Ranking antibody variants against a DUF736 protein

The target is a DUF736 domain-containing protein from Sphingomonadaceae, and the sequence used here may be just one domain of it. The site spans several strands and their neighboring loops, with a mix of charged side chains, prolines and glycines. The binder is an antibody Fv of 223 residues.

Target sequence: MNQITIGTFRRDNGSWKGRIQTLGLDAPLYLAEVDPRENEGKCPDMRVYLGDSADGLPIGEARHRPGGPGGFHIAVRIDGPLFPRPIDAMLLTAGHGDVHYLVWNRTPEPASGG

Starting design: VH: QVQLQESGPGLVKPSETLSLTCTVSGFELGNGIIHWVRQAPGKGLEWLGVIDHEGTAGYNTPFTSRLTISVDTSKNQFSLKLSSVTAADTAVYYCAREYGRAFLHWGQGTLVTVSS VL: EIVLTQSPDFQSVTPKEKVTITCRASQSVGTNLHWYQQKPDQSPKLLIKHANQLASGIPSRFSGSGSGTDFTLTINSLEAEDAATYYCQQSDTFPYTFGQGTKLEIK

Computed backbone of the complex, before any changes:
């Protein structure tokens, strides 16, 4: 199985509200849009918070990227002291509308390079 | 401050390849999503495609066989190549930086005329 | 592909008047609808992002509204410098698309 749905999100006026559901983390998440007037190309598009608002614990970042069913996706990175490594996932459209699925792939094994 | 600058030849012969470069500054390329948009004289805007800093690209369907968008991060340059051009490809070509899914920053545009 | 249809195509307007331009999408784009102003021989300039968010440095006489398929750009108390062509653009679904444009002239 190359792709696992680990959450469901809906748009909330430029931001996103949803829930992540994995064995290690089952919690509401809020993806808060960074103010474009403060972003001179040095900040992520969004910051990820535990809970239903930006008042929660910051645990990650997100950015729009090309590729995916709607021509783009939101790349989400969640990291913290509890994680042996970051969780990298993609927020993909379910179709037209506000609902998106957070999907995770086990990173394909490259030839050992590097 | 973010800046984008298109450059390339202003005249291209039919059936040849149109090549353009967009040189960027003022933002980290890891946040850089660059789009190419064109505008035929007296006409509206037409989206051509998009690329990120890792070279992942997407193209508008009519252009998938003729269009290549690429990036050279060491030079802060994004490139467009459009093969087999005709008079219908005469346009002003823009590169634009996406931020928050809107085109926040645009280059000044460069006119390319396809003529014998 | 999502088609954006603007109305009107052209409008001649007296200064100080309120101007309304509409954009209708062939299917829902949520709030992923943006407005640009383009003056002759210039690049487009972002006015409104995500249907109703005023871009940095844009005068408060500009505003946007709508969601789904029906969107409106409003210019309260038009000024002479607002003579331009206005485009809506959706970023909900690839390929990104633009409306055909609305040209505003003064007088």
């Amino acid at each position: 199985m190359n792709q696992i749905t680990i959450g469901t999100f809906r748009r909330d006026n430029g931001s996103w509200k949803g829930r992540i559901q994995t064995l290690g983390l089952d919690a509401p998440l809020y993806l808060a849009e960074v103010d474009p007037r403060e972003n001179e190309g040095k900040c992520p598009d969004m910051r990820v918070y535990l809970g239903d608002s930006a008042d929660g614990l910051p645990i990650g970042e997100a950015r729009h990227r090309p590729g995916g069913p709607g021509g783009f996706h939101i790349a989400v990175r969640i990291d913290g002291p509890l994680f042996p490594r970051p969780i990298d996932a993609m927020l993909l459209t379910a179709g037209h509308g506000d609902v998106h699925y957070l999907v995770w792939n086990r990173t394909p094994e490259p030839a050992s390079g590097g | 401050q973010v800046q984008l600058q298109e450059s390339g030849p202003g005249l291209v012969k039919p059936s040849e390849t149109l090549s353009l470069t967009c040189t960027v500054s003022g933002f980290e390329l890891g946040n850089g999503i660059i789009h190419w948009v064109r505008q035929a004289p007296g006409k509206g805007l037409e989206w051509l495609g998009v690329i990120d800093h890792e070279g992942t690209a997407g193209y508008n369907t009519p252009f998938t066989s003729r269009l290549t968008i690429s990036v050279d991060t060491s030079k802060n340059q994004f490139s467009l190549k459009l093969s087999s051009v005709t008079a219908a490809d005469t346009a002003v070509y823009y590169c634009a930086r996406e931020y928050g899914r809107a085109f926040l920053h645009w280059g000044q545009g460069t006119l390319v005329t396809v003529s014998s | 592909e999502i088609v954006l249809t603007q109305s009107p195509d052209f409008q001649s307007v007296t200064p100080k008047e309120k101007v309304t331009i509409t954009c209708r999408a062939s299917q829902s784009v949520g709030t992923n609808l943006h407005w640009y102003q383009q003056k002759p021989d210039q690049s487009p300039k972002l006015l409104i992002k995500h249907a109703n968010q005023l871009a940095s440095g844009i005068p408060s006489r500009f505003s946007g509204s709508g969601s789904g398929t029906d969107f409106t750009l409003t210019i309260n108390s038009l000024e002479a410098e607002d003579a331009a062509t206005y485009y809506c653009q959706q970023s909900d679904t690839f390929p990104y698309t633009f409306g055909q444009g609305t040209k505003l002239e003064i007088k």

All structures and outcomes here are computed predictions, not measurements. Numbering runs sequentially along each chain rather than by an antibody scheme. Binder residues are labeled VH or VL, and unlabeled residue numbers belong to the target. Each variant is made from the best design so far, called the reference, and compared with it. The starting design is the first reference.

VH E28R with VH Y99R produces looser predicted binding than the reference. Before the change, VH Tyr99 in CDR-H3 hydrogen bonds to the target's Val34 backbone and rests against Pro36, while VH Glu28 in CDR-H1 grazes Gly41 and Lys42. The variant cannot be placed reliably on the target, so its contacts offer no explanation.

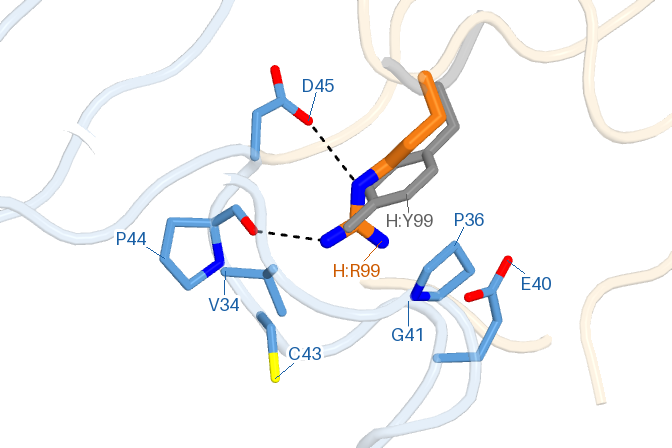
VH Y99R near Val34, Pro36 and Asp45, with the old side chain in gray, the new one in orange and target residues in blue. The close-ups each come from a single predicted structure, whose polar contacts are dashed; the discussion ignores those that don't recur across predictions.

The VH F27Y and VL D92I variant is predicted to lose affinity. Both original residues make only marginal contact, VH Phe27 in CDR-H1 with Gly41, and VL Asp92 in CDR-L3 with Phe72 and Gly97. Again the modelled complex is too uncertain to show which mutation matters.

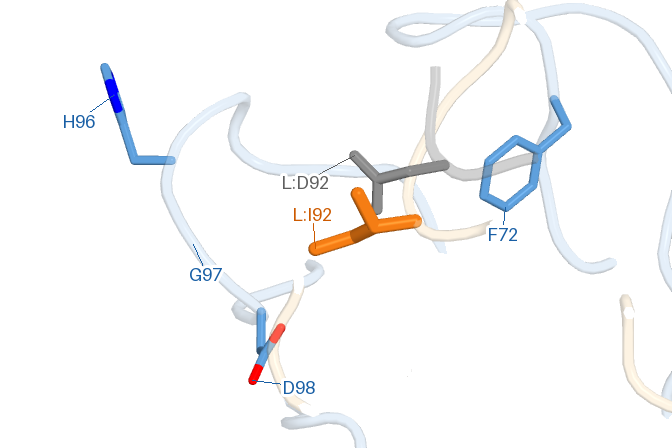
VL D92I beside target Phe72, His96 and Gly97.

The modelled interaction between the target and the VH G30I and VL T31I variant benefits greatly. Where VH Gly30 hardly reaches Arg63, isoleucine lies against it and makes a backbone hydrogen bond to Arg65. In CDR-L1, VL Ile31 trades a faint contact with Arg11 for packing against Asn13. Elsewhere, VH Tyr99 gains a hydrogen bond to the Pro44 backbone. A closer fit across both chains probably explains the gain, though neither mutation is tested alone. This variant becomes the reference.

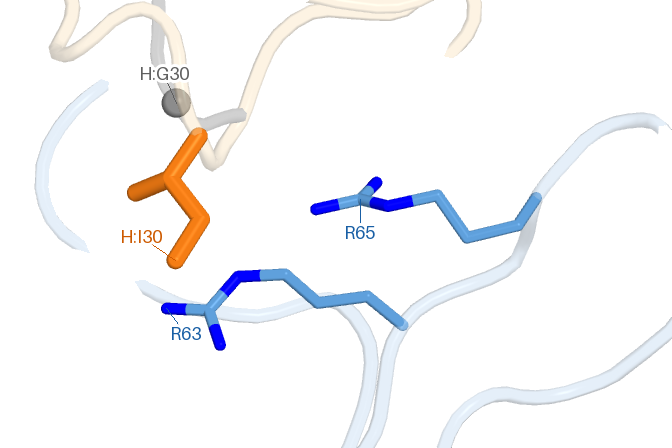
VH G30I beside target Arg63 and Arg65.

For VH I33L with VH E98Q, the model expects binding to rise. VH Ile33 packs only against His64, whereas leucine, which branches farther from the backbone, lies along His64, Arg65 and Pro66. VH Gln98 is as loosely engaged with His64 as the glutamate it replaces, but nearby VH Gly100 gains a backbone hydrogen bond to that histidine. Better shape matching, the removal of a charge, or both could be responsible. Both mutations are carried forward.

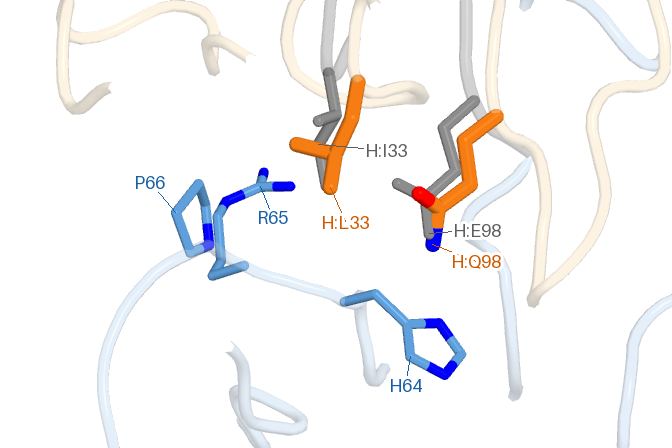
VH I33L and VH E98Q with target His64, Arg65 and Pro66.

Next comes VH F27H with VL S56Q, and the result is predicted to be a much looser binder than the reference. VH Phe27 sits against Gly41 in the reference, but the more polar histidine only skims that loop. VL Gln56 in CDR-L2 makes fuller contact with Arg37 than serine does. However, the binder shifts, and the backbone hydrogen bonds from VH Glu28 to Gly41 and from VH Ile30 to Arg65 disappear. A hydrophobic residue at VH 27 may help hold CDR-H1 in place.

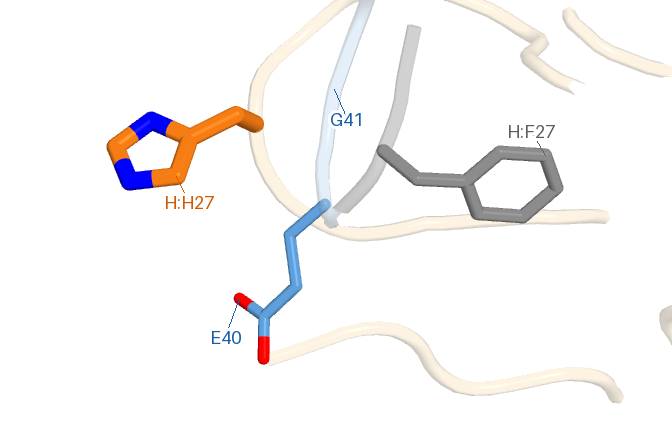
VH F27H near target Glu40 and Gly41, with the old binder laid onto the new pose.

VL V29I with VL T93N produces predicted binding about equivalent to the reference. VL Ile29 gives up a glancing contact with His96, and VL Asn93 stays against Gly70 without the threonine's hydrogen bond to its backbone. New hydrogen bonds from VL Asn32 to Arg11 and from VL Gln53 to the Asn13 backbone may compensate. The reference is unchanged.

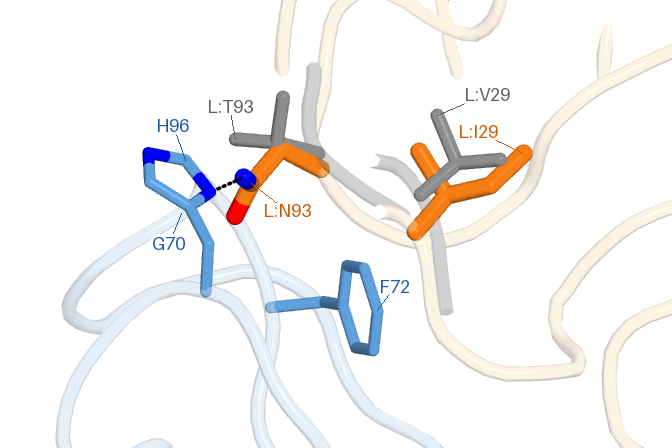
VL T93N and VL V29I with target Gly70, Phe72 and His96.

The VL F94M and VL Y96R variant is expected to lose affinity. In the reference, both of these CDR-L3 rings lean on the target's Phe72. Methionine keeps the backbone hydrogen bond with Gly70 and the contact with Gly71 but loses Phe72, and arginine finds no lasting partner. The likely lesson is that the target's phenylalanine is best met by aromatic side chains.

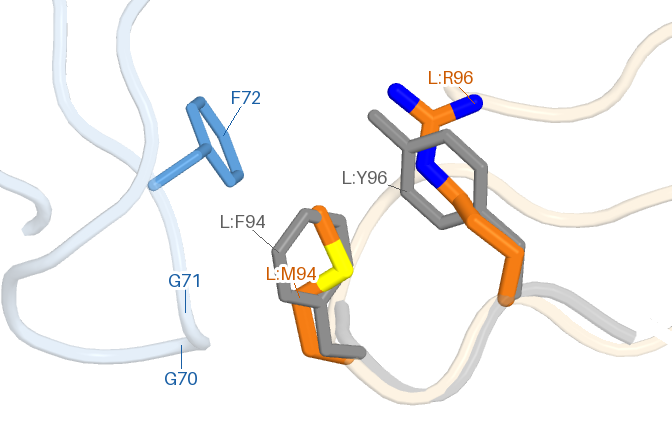
VL F94M and VL Y96R with target Gly70, Gly71 and Phe72.

With VH F27S and VH N31V, the computed interaction suffers badly. Serine retains little of the phenylalanine's contact with Gly41. VH Asn31 hydrogen bonds to Arg63 and to the backbone of Gly41 and Lys42, which a valine side chain cannot do. Valine instead rests on Lys42 and bonds to Gly41 through its own backbone. Neighboring VH Glu28 and VH Ile30 also lose contacts, and new salt bridges from CDR-H2 to Arg65 apparently cannot make up for the disturbed CDR-H1.

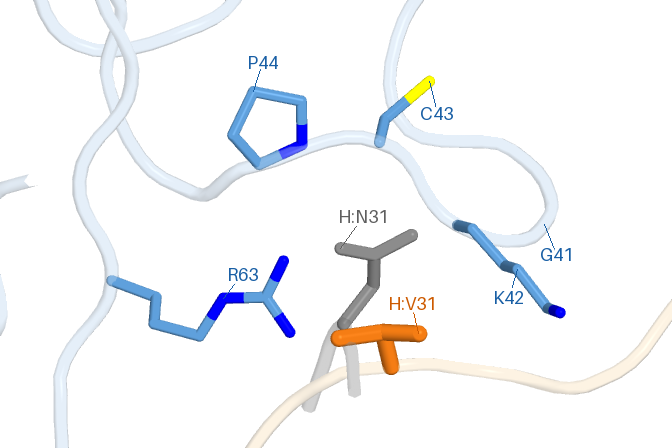
VH N31V beside target Gly41, Lys42, Cys43 and Arg63.

For VH I30Q with VH N31M, the model expects binding to fall. Glutamine only brushes Arg63, whereas isoleucine packs against it and makes backbone hydrogen bonds to Arg63 and Arg65. Methionine spreads over Lys42, Cys43 and Pro44 but makes none of the asparagine's hydrogen bonds. Together with the previous variant, this suggests that nonpolar contact is a poor substitute for a small amide beside this loop.

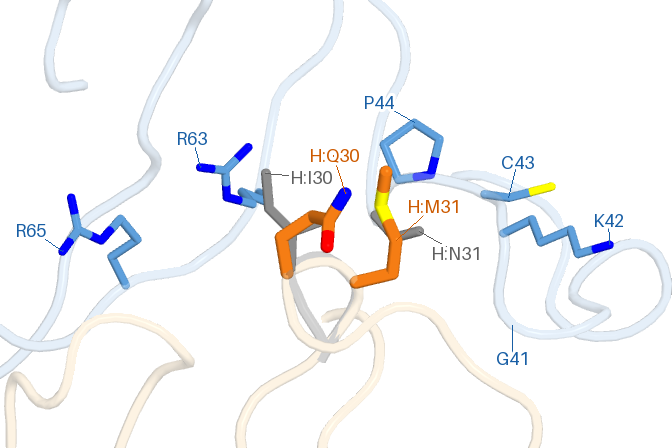
VH N31M and VH I30Q with the target's Gly41 to Pro44 loop, Arg63 and Arg65.

VL T93L is paired with VL F94R, and the result is predicted to be a far looser binder. Leucine still touches Gly70 but lacks the hydroxyl that bonds to its backbone. Arginine keeps the backbone pairing with Gly70 and adds a hydrogen bond to Gly71, yet loses Phe72. Contacts from VH Tyr99 and VL Asp92 also drop away. Since the VL T93N variant tolerates losing the threonine's bond, the missing ring or added charge at VL 94 is the likelier cause.

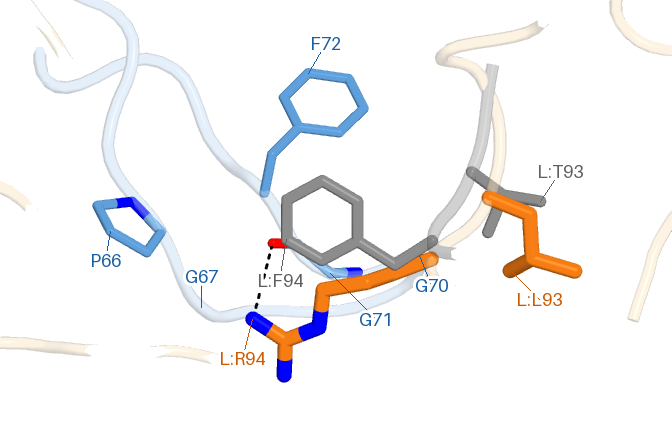
VL F94R and VL T93L with target Pro66, Gly70, Gly71 and Phe72.

VL G30Y with VL I31T produces tighter predicted binding than the reference. VL Gly30 scarcely meets His96, whereas tyrosine packs against both Arg11 and His96 and hydrogen bonds to the His96 backbone. A ring tipped with a hydroxyl plausibly suits such flat, polar neighbors. VL Thr31, a return to the starting residue, keeps the contact with Asn13 and adds a hydrogen bond to it. Both may contribute, and this variant becomes the reference.

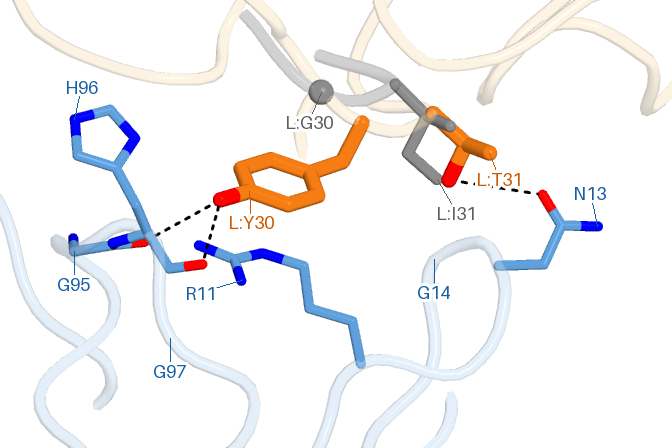
VL G30Y and VL I31T with target Arg11, Asn13 and His96.

The VH I30E and VL T31S variant is expected to keep roughly the affinity of the reference. Glutamate lies against Arg63 as isoleucine does and adds a backbone hydrogen bond to Arg65, while VH Asp52 and VH Glu54 lose their salt bridges to Arg65. Serine preserves the threonine's contacts with Asn13, which suggests that either small hydroxyl residue serves. Neither mutation is kept.

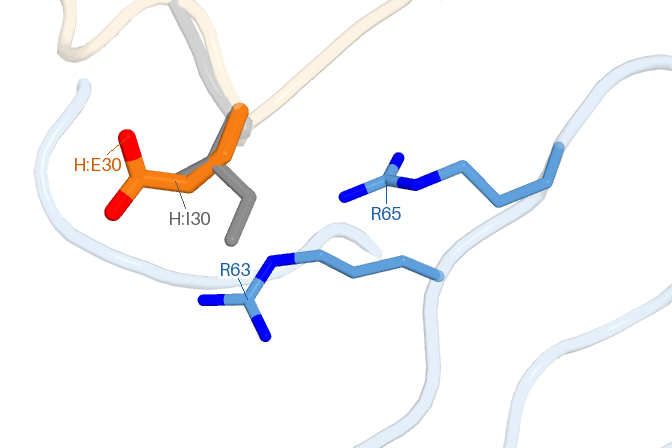
VH I30E beside target Arg63 and Arg65.

With VH Y99R and VL T93S, the modelled interaction is essentially unaffected. Arginine retains the tyrosine's hydrogen bonds to the Cys43 and Pro44 backbone, and exchanges packing against Pro36, Pro44 and Asp45 for a salt bridge with Asp45. Serine touches Gly70 without bonding to it. The trades appear to balance, and the reference stays. The earlier loss with VH Y99R may therefore reflect its partner, VH E28R, or the different background.

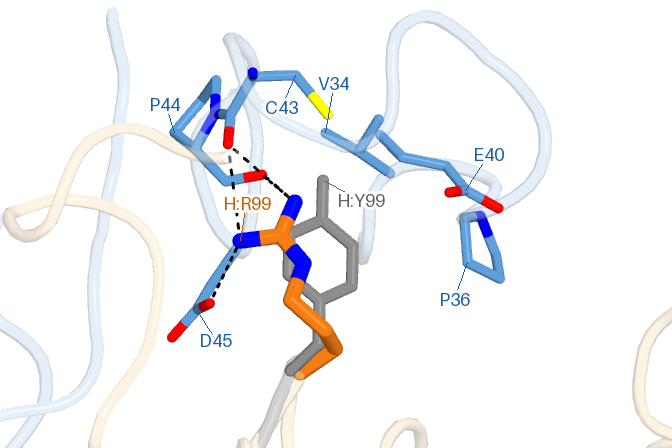
VH Y99R near target Pro36, Cys43, Pro44 and Asp45.

For VH F27I with VH I30F, the model expects binding to hold. VH Ile27 settles against Lys42 instead of Gly41, consistent with a preference for a nonpolar side chain that need not be aromatic. VH Phe30 loses the contacts with Arg63, so those appear dispensable here, perhaps because VH Thr56 gains a hydrogen bond to Arg65 and VH Tyr99 reaches Val34. The reference is retained.

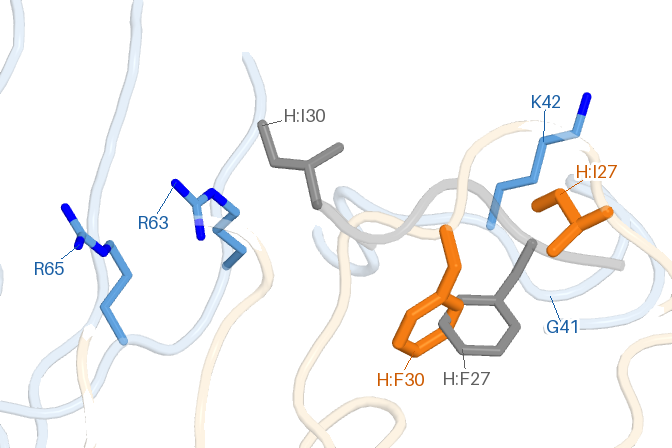
VH F27I and VH I30F with target Gly41, Lys42, Arg63 and Arg65.

VH G100H is evaluated with VL Q53R, and the result is predicted to be a looser binder. VH Gly100 bonds through its backbone to Asp45 and His64. Histidine adds contacts with Glu33, Val34 and Asp45, but the His64 bond goes, as do the links from VH Leu33 to His64 and from VH Arg101 to Glu33. In CDR-L2, VL Arg53 swaps a hydrogen bond to the Asn13 backbone for a salt bridge with Glu33. The larger side chains seem to win contacts at their neighbors' expense.

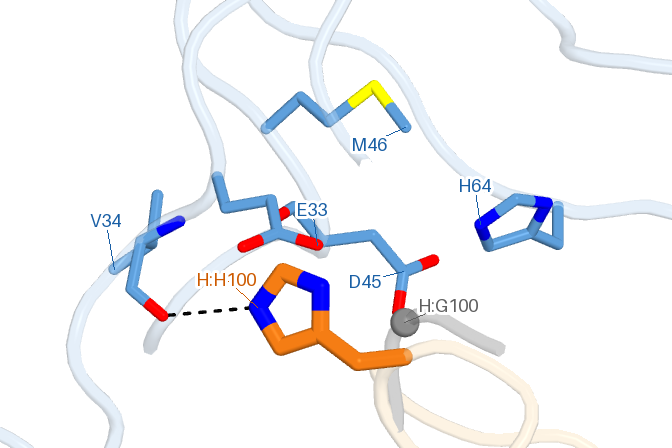
VH G100H among target Glu33, Val34, Asp45 and His64.

VH F27N with VH G100R produces far looser predicted binding. Asparagine loses the contact with Gly41, and arginine leaves Asp45 and His64 for Pro36 and the backbone of Asp35 and Glu38. The binder moves, breaking the backbone hydrogen bonds of VH Glu28 and VH Ile30. Polarity at VH 27 and bulk at VH 100 each accompany earlier losses, so both may play a part.

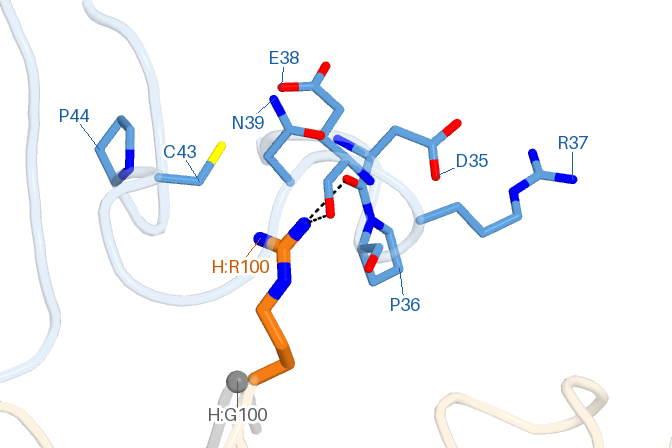
VH G100R near target Asp35, Pro36 and Glu38, with the old binder laid onto the new pose.

The best design overall carries VH G30I, VH I33L, VH E98Q and VL G30Y, with VL 31 back at threonine. It is predicted to bind far better than the starting design, and its interface is modelled with confidence.

Final design: VH: QVQLQESGPGLVKPSETLSLTCTVSGFELINGLIHWVRQAPGKGLEWLGVIDHEGTAGYNTPFTSRLTISVDTSKNQFSLKLSSVTAADTAVYYCARQYGRAFLHWGQGTLVTVSS VL: EIVLTQSPDFQSVTPKEKVTITCRASQSVYTNLHWYQQKPDQSPKLLIKHANQLASGIPSRFSGSGSGTDFTLTINSLEAEDAATYYCQQSDTFPYTFGQGTKLEIK

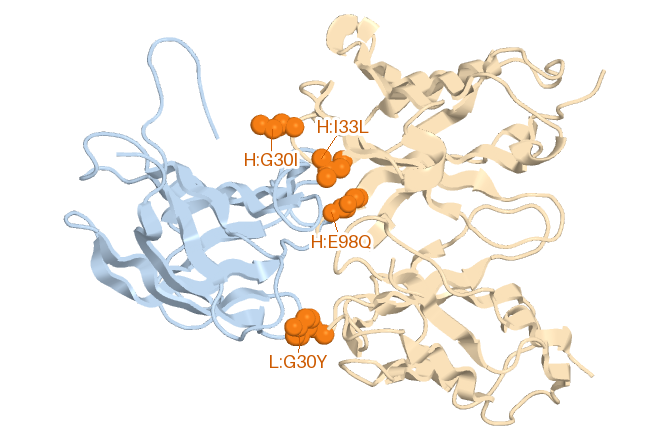
The whole final complex, with the target in pale blue, the binder in pale orange and side chains that differ from the start as orange spheres.

Because every variant changes a pair of residues, preferences at single positions remain inferences. Along the target's Glu40 to Asp45 loop, the predictions favor a nonpolar phenylalanine or isoleucine at VH 27, asparagine at VH 31 to bond with the backbone, tyrosine or arginine at VH 99, and glycine at VH 100. Along the Arg63 to Pro66 strand, they favor leucine at VH 33 together with glutamine at VH 98. Isoleucine serves at VH 30, although variants with glutamate or phenylalanine do about as well. The acidic VH Asp52 and VH Glu54 meet Arg65, but their salt bridges also appear in poorer variants and are no guide alone.

On the light chain, the predictions favor aromatic rings at VL 94 and VL 96 against Phe72, tyrosine at VL 30 against Arg11 and His96, and a small hydroxyl residue at VL 31 for Asn13. They disfavor polar replacements at VH 27, nonpolar ones at VH 31, bulk at VH 100, and arginine in place of the CDR-L3 rings.